Client: The target is a zinc-finger protein from Geodermatophilus, possibly just one domain: MSAPTVAATVVAARSRAHGPTTALWHAVSLHRPTAEVDGACELTLCGSLARIDVDQPWPTPARDVCPACVVLTR

The starting antibody Fv is: VH: EVQLQQSGAELVRPGASVKLSCKASGYTGTDIEFHWVKQTPVHGLEWIGAIDLGGDHIVYNQKFKGKATLTADISSTTAYMELRSLTSEDSAVYFCISFGDGDPINYWGQGTTLTVSS VL: DIVMTQSPSSLAVSAGEKVTLSCKSSQSLAVGTSPYNPFAWYQQKPGLSPTLLIYWASVRNSGVPDRFTGSGSGTDFTLTITSVQAEDLAVYYCKQNLNLVTFGGGTKLEIK

Predicted starting complex, target first:
């Protein structure tokens, strides 16, 4: 009997705006329990750096959403 | 189109530190994240970590924590990587990489050759 | 860590031949039901920086010739070159970015 594998969970994370750029919502595939990672800086599915927000759903209804993360999670 | 210009080749002695730079130009309307990759004949391509332009968000490959320190300067659009306590194992070509459409590891700098030699 | 294993490590073929390069990941790269995976192929010609060929496992980057085709999902990925040209002499790397970033060991392609 093999050890159980933690199922990957997709969560939302917010990037930071820099100058003319816009902060976006991104997807992160978690490989740790969600409770341990709220507010953590993670590498998103599109390779951006963003902080996890466990209260924001993914998929997100927000307008400022990363198109690549949408494609990778549709 | 983003272009990345890396600092020139370095020849250093064991035990020293070195700071490599990567200047970005040509970006418009998107976040810039800088990724760093080490290339050696033995290990191929190894991802070191990434930092955003503001320097607020940093993620490291665990293997390189303690060896590499990433910083960035928003005013000059330049990322830096400092490598400390150099040994011959640190001799490599180091690339900085920036986000492009479709994949975060799309626009590669020209590489910086670091040689650590007695 | 997700380990990426490429095969073969090297091969030599004649121009015009079809080649198939394999990359296998130690864990599935699938995200939900998406047909796209956080997986890419890179080409590094001698003396140059790597360049992106294929992203999301199957999408050609701008300017990449149609003879390059990426396919596969989950744990098994393939790069196919349908009529190899002399200019395709390079090392080819696969890469995952589902969990951090790891590259495969590379496949060296030579043209006889």
């Amino acid at each position: 009997m093999s050890a159980p594998t933690v199922a990957a969970t997709v969560v939302a994370a917010r990037s930071r705006a820099h100058g003319p750029t816009t902060a976006l919502w991104h997807a992160v595939s978690l490989h740790r329990p969600t409770a341990e990672v709220d507010g953590a800086c993670e590498l998103t599915l599109c390779g951006s750096l963003a902080r996890i927000d466990v209260d924001q759903p993914w998929p997100t209804p927000a307008r400022d959403v990363c198109p690549a993360c949408v494609v990778l999670t549709r | 189109e983003v272009q990345l210009q890396q600092s020139g080749a370095e020849l250093v002695r064991p035990g020293a530190s070195v700071k490599l730079s990567c200047k970005a130009s040509g970006y418009t309307g998107t976040d810039i994240e800088f990724h760093w990759v080490k290339q050696t004949p033995v290990h191929g391509l190894e991802w070191i970590g990434a930092i955003d332009l503001g320097g607020d968000h940093i993620v490291y490959n665990q293997k390189f924590k303690g060896k590499a320190t990433l910083t960035a300067d928003i005013s000059s659009t330049t990322a830096y990587m400092e490598l400390r306590s150099l040994t011959s194992e640190d001799s490599a070509v180091y690339f900085c990489i920036s986000f492009g459409d479709g994949d975060p590891i799309n626009y590669w700098g020209q590489g910086t050759t670091l040689t650590v030699s007695s | 860590d997700i380990v990426m294993t490429q095969s073969p490590s090297s091969l030599a073929v004649s121009a015009g031949e079809k080649v198939t390069l394999s990359c296998k990941s130690s864990q599935s790269l699938a995200v939900g039901t998406s047909p796209y995976n956080p997986f890419a192929w890179y080409q590094q010609k001698p003396g140059l920086s790597p360049t992106l060929l294929i992203y999301w496992a199957s999408v050609r980057n701008s300017g990449v010739p149609d003879r390059f085709t990426g396919s596969g999902s989950g744990t098994d990925f393939t790069l196919t070159i349908t009529s190899v040209q002399a200019e395709d002499l390079a090392v080819y790397y696969c890469k995952q970015n589902l969990n951090l970033v790891t590259f495969g060991g590379g496949t060296k392609l030579e043209i006889k």

How does it sit?

Consultant: All structures and binding effects here are computed estimates that only experiments could confirm. H: and L: mark the antibody's heavy and light chains, each numbered sequentially; unprefixed residues are the target's.

The heavy chain covers the loop around Arg16 and His18 and the strands spanning Cys41 to Arg51. H:Asp56 forms a salt bridge with Arg16, while H:His57 and H:Val59 rest on Cys41 and Leu49. The light chain holds the C-terminal helix and Arg74. Each candidate is compared with the parent, the best design so far.

Client: Take H:p.Leu53Ser/L:p.Leu98Ser. H:Leu53 has no steady contact; L:Leu98, in CDR-L3, lies against Ser29 and His31.

Consultant: Computed binding is about unchanged. H:Ser53 stays clear, and L:Ser98 only grazes Ser29, His31 and Leu45, suggesting the leucine's packing is dispensable.

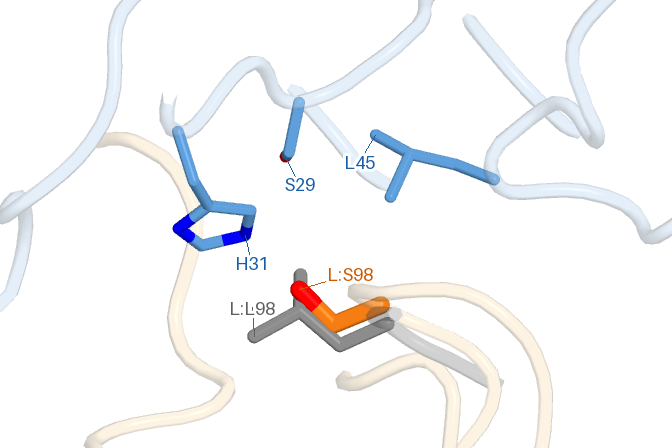
L:p.Leu98Ser beside Ser29, His31 and Leu45, with the old side chain gray, the new orange and target residues blue. Each close-up shows one of several predicted models, with close polar atoms joined by dashes; some don't hold up in repeat predictions, and the text doesn't count them.

Client: What about L:p.Pro38Leu? This CDR-L1 proline skims Leu45 and Leu72.

Consultant: It is expected to reduce affinity. Leucine packs against both, but L:Ser34 loses its hydrogen bond to Val71's backbone. Proline's rigid ring may help shape the loop.

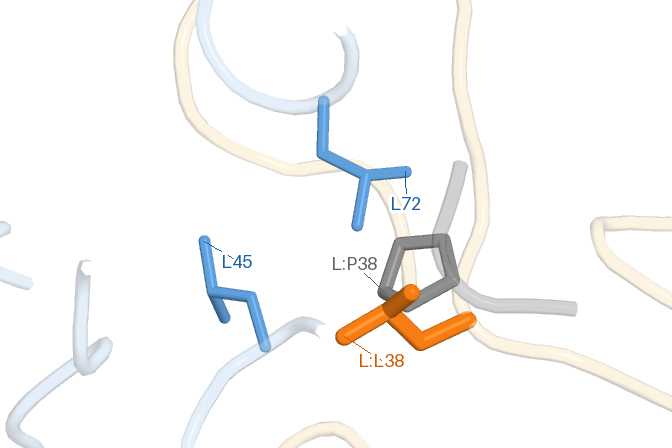
L:p.Pro38Leu with Leu45 and Leu72.

Client: And H:p.Gly29Ile, at a CDR-H1 position without steady contact?

Consultant: The calculation shows no preference. Isoleucine finds no partner either, so its hydrophobic surface probably goes unused.

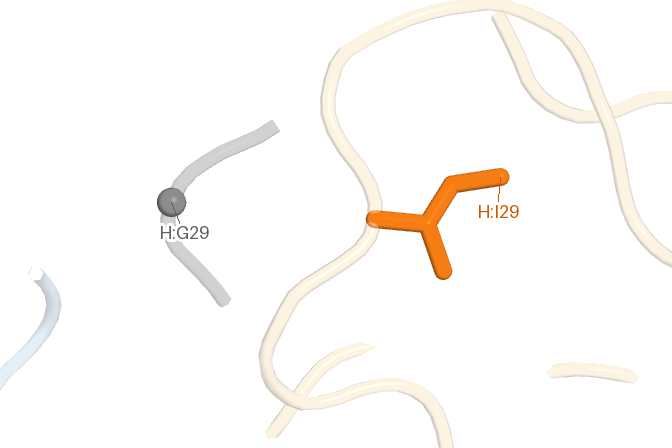
H:p.Gly29Ile, the old binder overlaid on the new pose, with no target residue close enough to draw.

Client: Consider H:p.Leu53Phe/L:p.Leu100His. The first leucine stands clear; the second brushes Leu43.

Consultant: Predicted affinity holds level. H:Phe53 meets His18 and L:His100 hydrogen-bonds to Glu42, so extra contacts need not bring a gain.

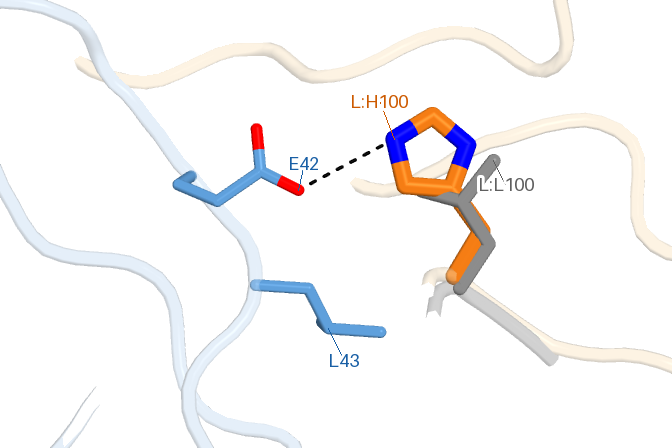
L:p.Leu100His with Glu42 and Leu43.

Client: How about H:p.Asp56Ser/L:p.Ser34Thr? The aspartate pairs with Arg16; the serine touches Thr73 and hydrogen-bonds to the backbone of Val71, Leu72 and Arg74.

Consultant: Computed binding goes down. H:Ser56 hydrogen-bonds to Arg16 but cannot offset its charge, and L:Thr34 loses the Leu72 bond. Either loss could be responsible.

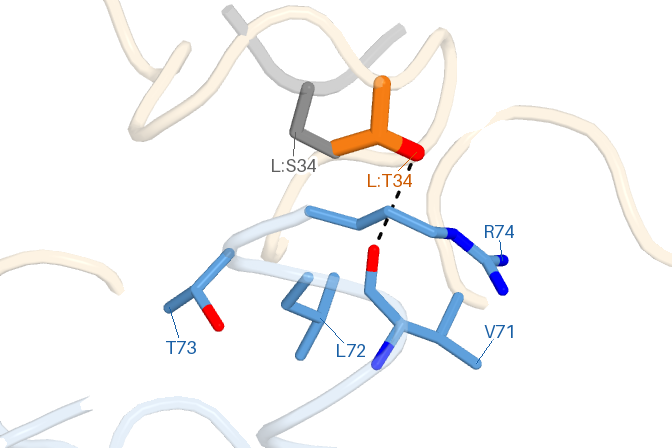
L:p.Ser34Thr with Val71, Leu72, Thr73 and Arg74.

Client: Take H:p.Gly29Glu/H:p.Asp31Asn. The glycine lacks contacts, and the aspartate hydrogen-bonds to Thr21.

Consultant: This pair is expected to enhance affinity and becomes the parent. H:Glu29 rests on Pro20, while H:Asn31 hydrogen-bonds to His18 and Arg16's backbone. An amide can donate hydrogen bonds as well as accept them, which may suit this loop, though neither edit can be credited alone.

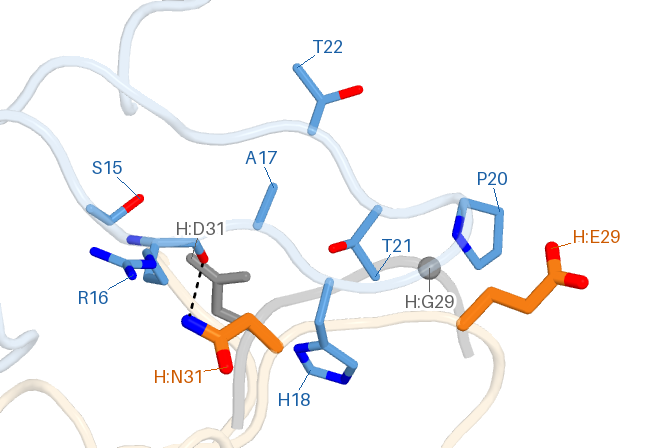
H:p.Gly29Glu/H:p.Asp31Asn beside Arg16, His18, Pro20 and Thr21.

Client: What of L:p.Leu100Ile/L:p.Val101Ala? Both original residues just graze Leu43.

Consultant: Binding is about equally likely, by the model. The replacements also graze Leu43, apparently too lightly for their shape to matter.

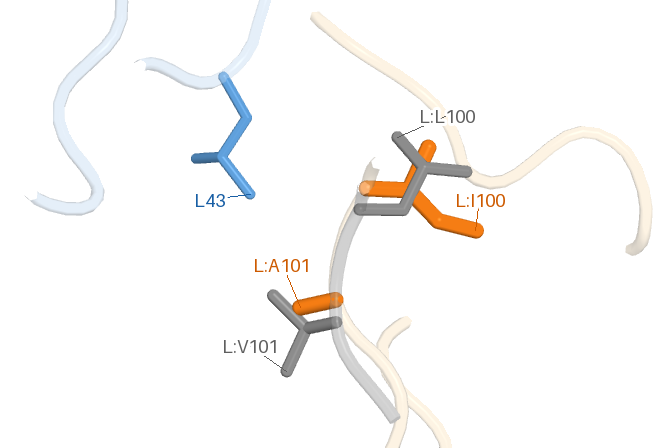
L:p.Leu100Ile/L:p.Val101Ala near Leu43.

Client: And H:p.Glu29Met/L:p.Ser34Trp? The glutamate touches Pro20; the serine nestles against Val71 through Arg74.

Consultant: They are predicted to diminish binding. H:Met29 merely brushes Thr21. L:Trp34 keeps Arg74 but loses the Val71 bond and neighboring packing. The helix end may need a small hydroxyl side chain, although the two effects are entangled.

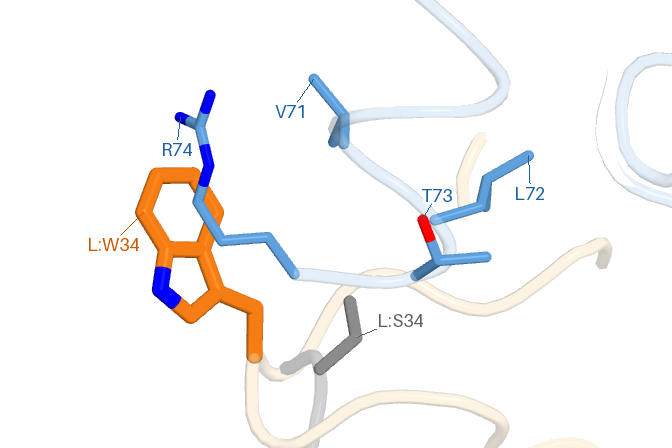
L:p.Ser34Trp with Val71, Leu72, Thr73 and Arg74.

Client: What about L:p.Trp56Val? This CDR-L2 tryptophan covers Ala68, Val71 and Leu72.

Consultant: The candidate is less likely to bind, by the model. Valine reaches only Leu72, presumably being too small to cover this hydrophobic helix face.

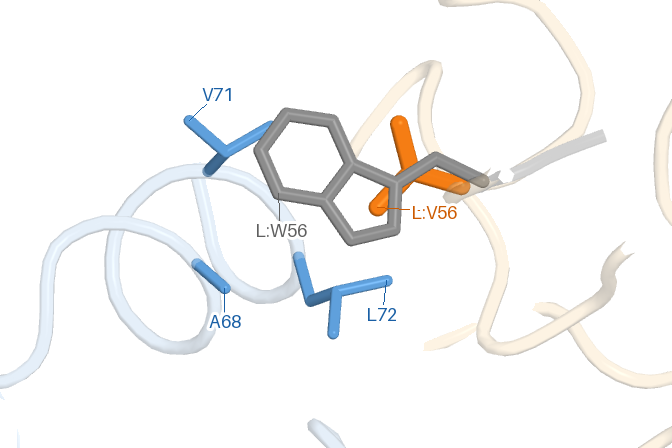
L:p.Trp56Val facing Ala68, Val71 and Leu72.

Client: Consider H:p.Val59Trp, in CDR-H2, where valine sits against Cys41, Glu42 and Leu49.

Consultant: Computed binding goes down sharply. Tryptophan retains only Cys41, and hydrogen bonds to Arg16, Arg51 and Arg74 disappear elsewhere. Its bulk probably unseats the binder.

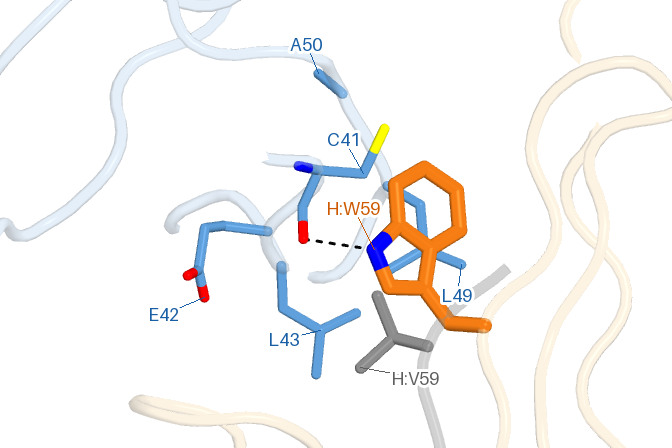
H:p.Val59Trp with Cys41, Glu42 and Leu49.

Client: How about H:p.Glu29Lys/L:p.Pro38Tyr? The glutamate rests on Pro20; the proline skims Leu45 and Leu72.

Consultant: The calculation strongly disfavors it. No reliable pose emerges, so contacts cannot explain why. Losing the proline again is one suspect, the charge reversal another.

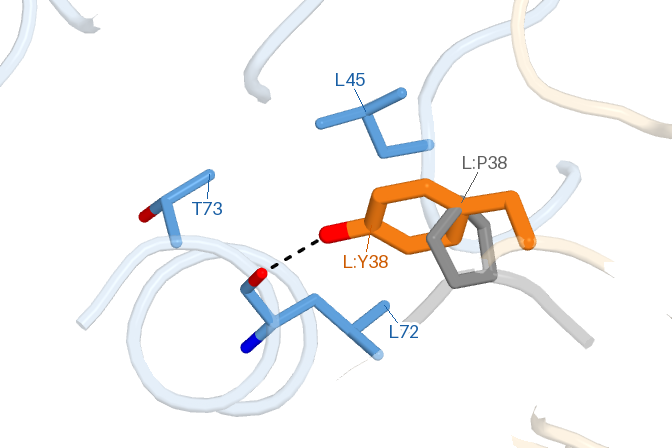
L:p.Pro38Tyr near Leu45, Leu72 and Thr73.

Client: And L:p.Trp56Tyr, replacing the ring over Ala68, Val71 and Leu72?

Consultant: Expected affinity stays about the same. Tyrosine covers all three, unlike valine, suggesting that either broad aromatic ring will serve.

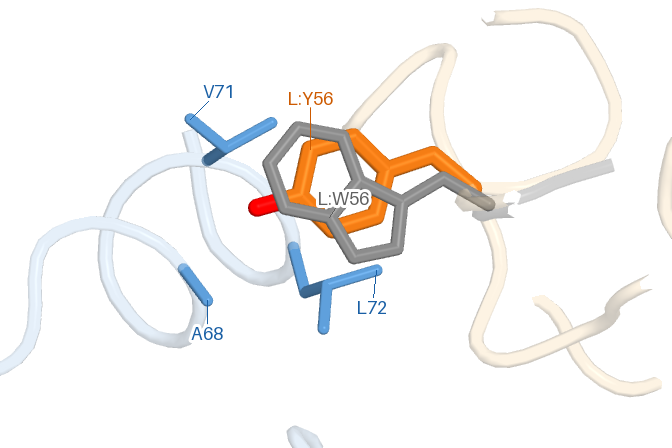
L:p.Trp56Tyr facing Ala68, Val71 and Leu72.

Client: Take H:p.Phe99Lys. This CDR-H3 phenylalanine lies against Gly47 and Ser48.

Consultant: It is predicted to boost binding and is carried forward as the parent. Lysine keeps the Gly47 packing and hydrogen-bonds to Ser48. Its hydrocarbon stem likely substitutes for the ring, while its amine supplies the donor phenylalanine lacks.

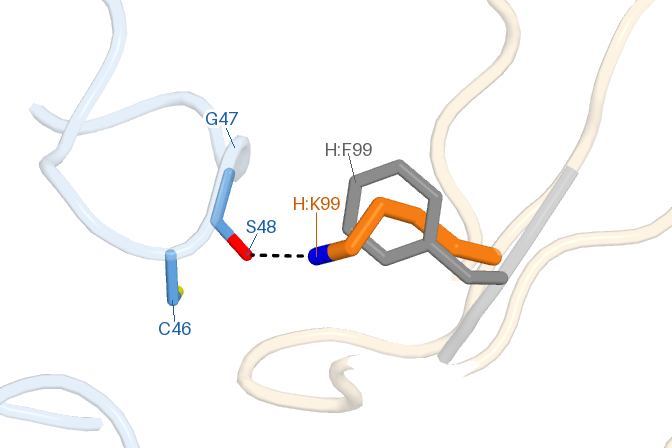
H:p.Phe99Lys with Cys46, Gly47 and Ser48.

Client: What of H:p.His57Asp? This CDR-H2 histidine touches Ser15, Arg16, Cys41, Leu49, Ala50 and Arg51.

Consultant: Computed binding hardly moves. Aspartate forms a salt bridge with Arg51 but gives up Ser15 and Ala50, plausibly an even trade.

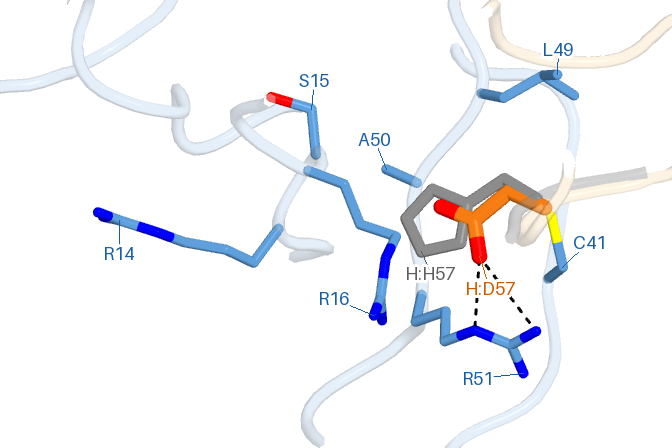
H:p.His57Asp with Arg16, Cys41, Leu49 and Arg51.

Client: And H:p.Glu29Leu/H:p.His57Asp? In this parent, the glutamate only brushes Thr21, while the histidine keeps those six neighbors.

Consultant: The pair is neither favored nor disfavored by the calculation. H:Asp57 again pairs with Arg51, and H:Leu29 skims Pro20 and Thr21. The glutamate therefore seems inessential here.

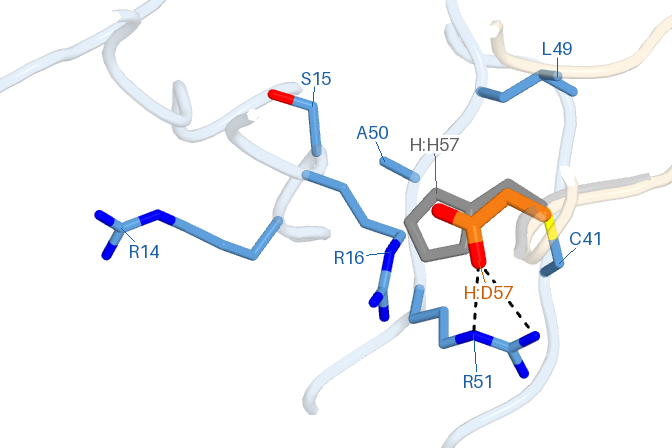
H:p.His57Asp, from the candidate with H:Leu29, beside Arg16, Leu49 and Arg51.

Client: Consider H:p.Asn31Leu/H:p.Gly102Phe. The asparagine now touches Ala17 and hydrogen-bonds to Thr21 and His18's backbone; the glycine's backbone bonds to Ser48.

Consultant: This is expected to reduce affinity. H:Leu31 has no steady contact, H:Phe102 just grazes Cys46, and H:Glu33 and H:His35 lose bonds to Ser48 and Gly47. Hydrophobic bulk seems a poor exchange for polar contacts, though either edit could dominate.

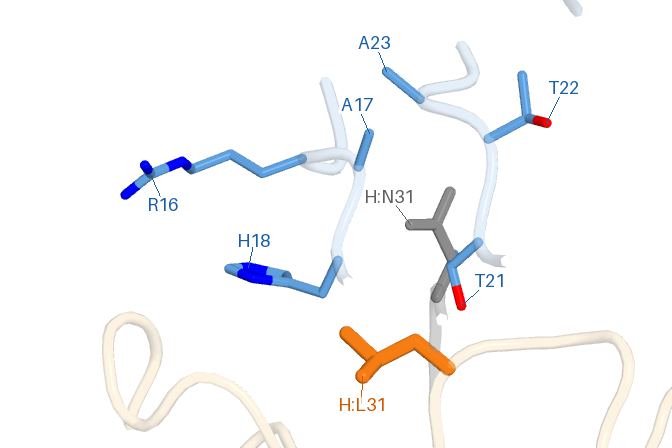
H:p.Asn31Leu near Ala17, His18 and Thr21.

Client: How about H:p.His57Asp/L:p.Asn37Gln? The histidine packs as before; the asparagine brushes Leu72.

Consultant: Predicted binding is essentially level. L:Gln37 still brushes Leu72, and H:Asp57 pairs with both Arg16 and Arg51. Lost packing, or the cost of shedding water from these charges, may cancel the benefit.

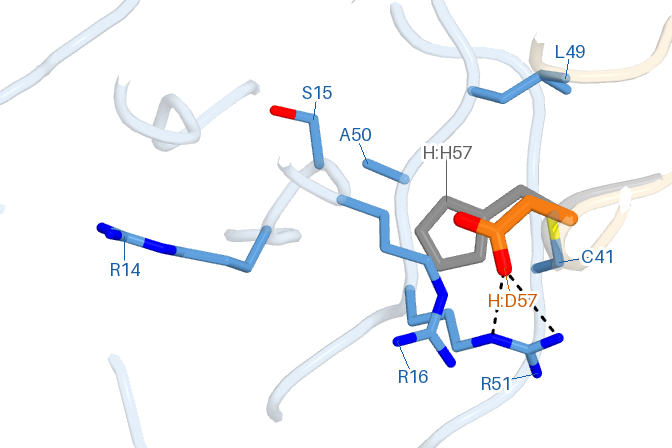
H:p.His57Asp, from the candidate with L:Gln37, beside Arg16 and Arg51.

Client: And H:p.Thr30Asp/H:p.Lys99Leu? The threonine hydrogen-bonds to His18's backbone; the lysine touches Gly47 and bonds to Ser48.

Consultant: That candidate is far less likely to bind, by the model. H:Asp30 still touches His18, and H:Leu99 still touches Gly47, but both hydrogen bonds vanish, as does the one from H:Asn31 to His18. Removing two donors probably explains it, in unknown shares.

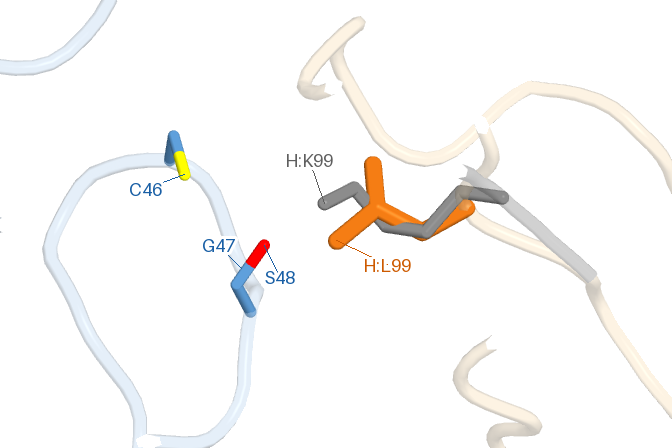
H:p.Lys99Leu with Cys46, Gly47 and Ser48.

Client: Which design comes out best?

Consultant: The one carrying H:p.Gly29Glu/H:p.Asp31Asn/H:p.Phe99Lys, with a confidently modelled interface and far better predicted binding than the start: VH: EVQLQQSGAELVRPGASVKLSCKASGYTETNIEFHWVKQTPVHGLEWIGAIDLGGDHIVYNQKFKGKATLTADISSTTAYMELRSLTSEDSAVYFCISKGDGDPINYWGQGTTLTVSS VL: DIVMTQSPSSLAVSAGEKVTLSCKSSQSLAVGTSPYNPFAWYQQKPGLSPTLLIYWASVRNSGVPDRFTGSGSGTDFTLTITSVQAEDLAVYYCKQNLNLVTFGGGTKLEIK

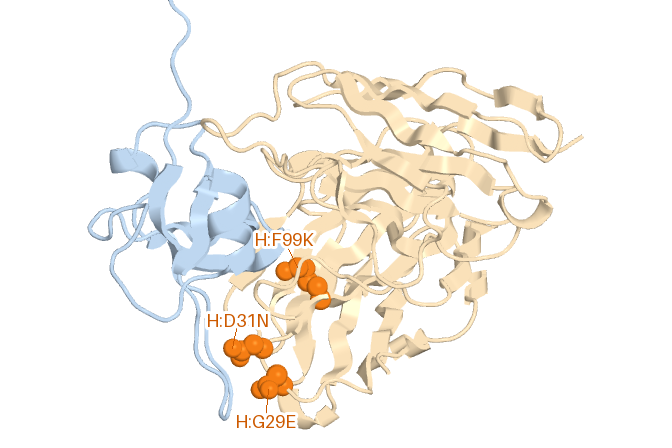
The final complex, target pale blue and binder pale orange, with side chains that differ from the start as orange spheres.

Client: So what does this target want from a binder?

Consultant: The predictions favor hydrogen-bonding partners at two sites: H:Thr30 and H:Asn31 along the His18 loop, and H:Lys99 at Ser48, alongside H:Glu33, H:Asp101 and the backbone of H:Gly102. They favor compact valine at H:59 against Cys41 and Leu49, and tryptophan or tyrosine at L:56 over the helix. Keeping H:Asp56 opposite Arg16 and small L:Ser34 at the helix end also looks preferable, though the evidence comes from paired edits.

H:57 accepts histidine or aspartate, and the lightly engaged H:53 and L:100 tolerate several side chains. The calculations argue against replacing L:Pro38 with larger residues, crowding H:59, shrinking the ring at L:56 to valine, or trading hydrogen-bond donors at those two sites for hydrophobic side chains.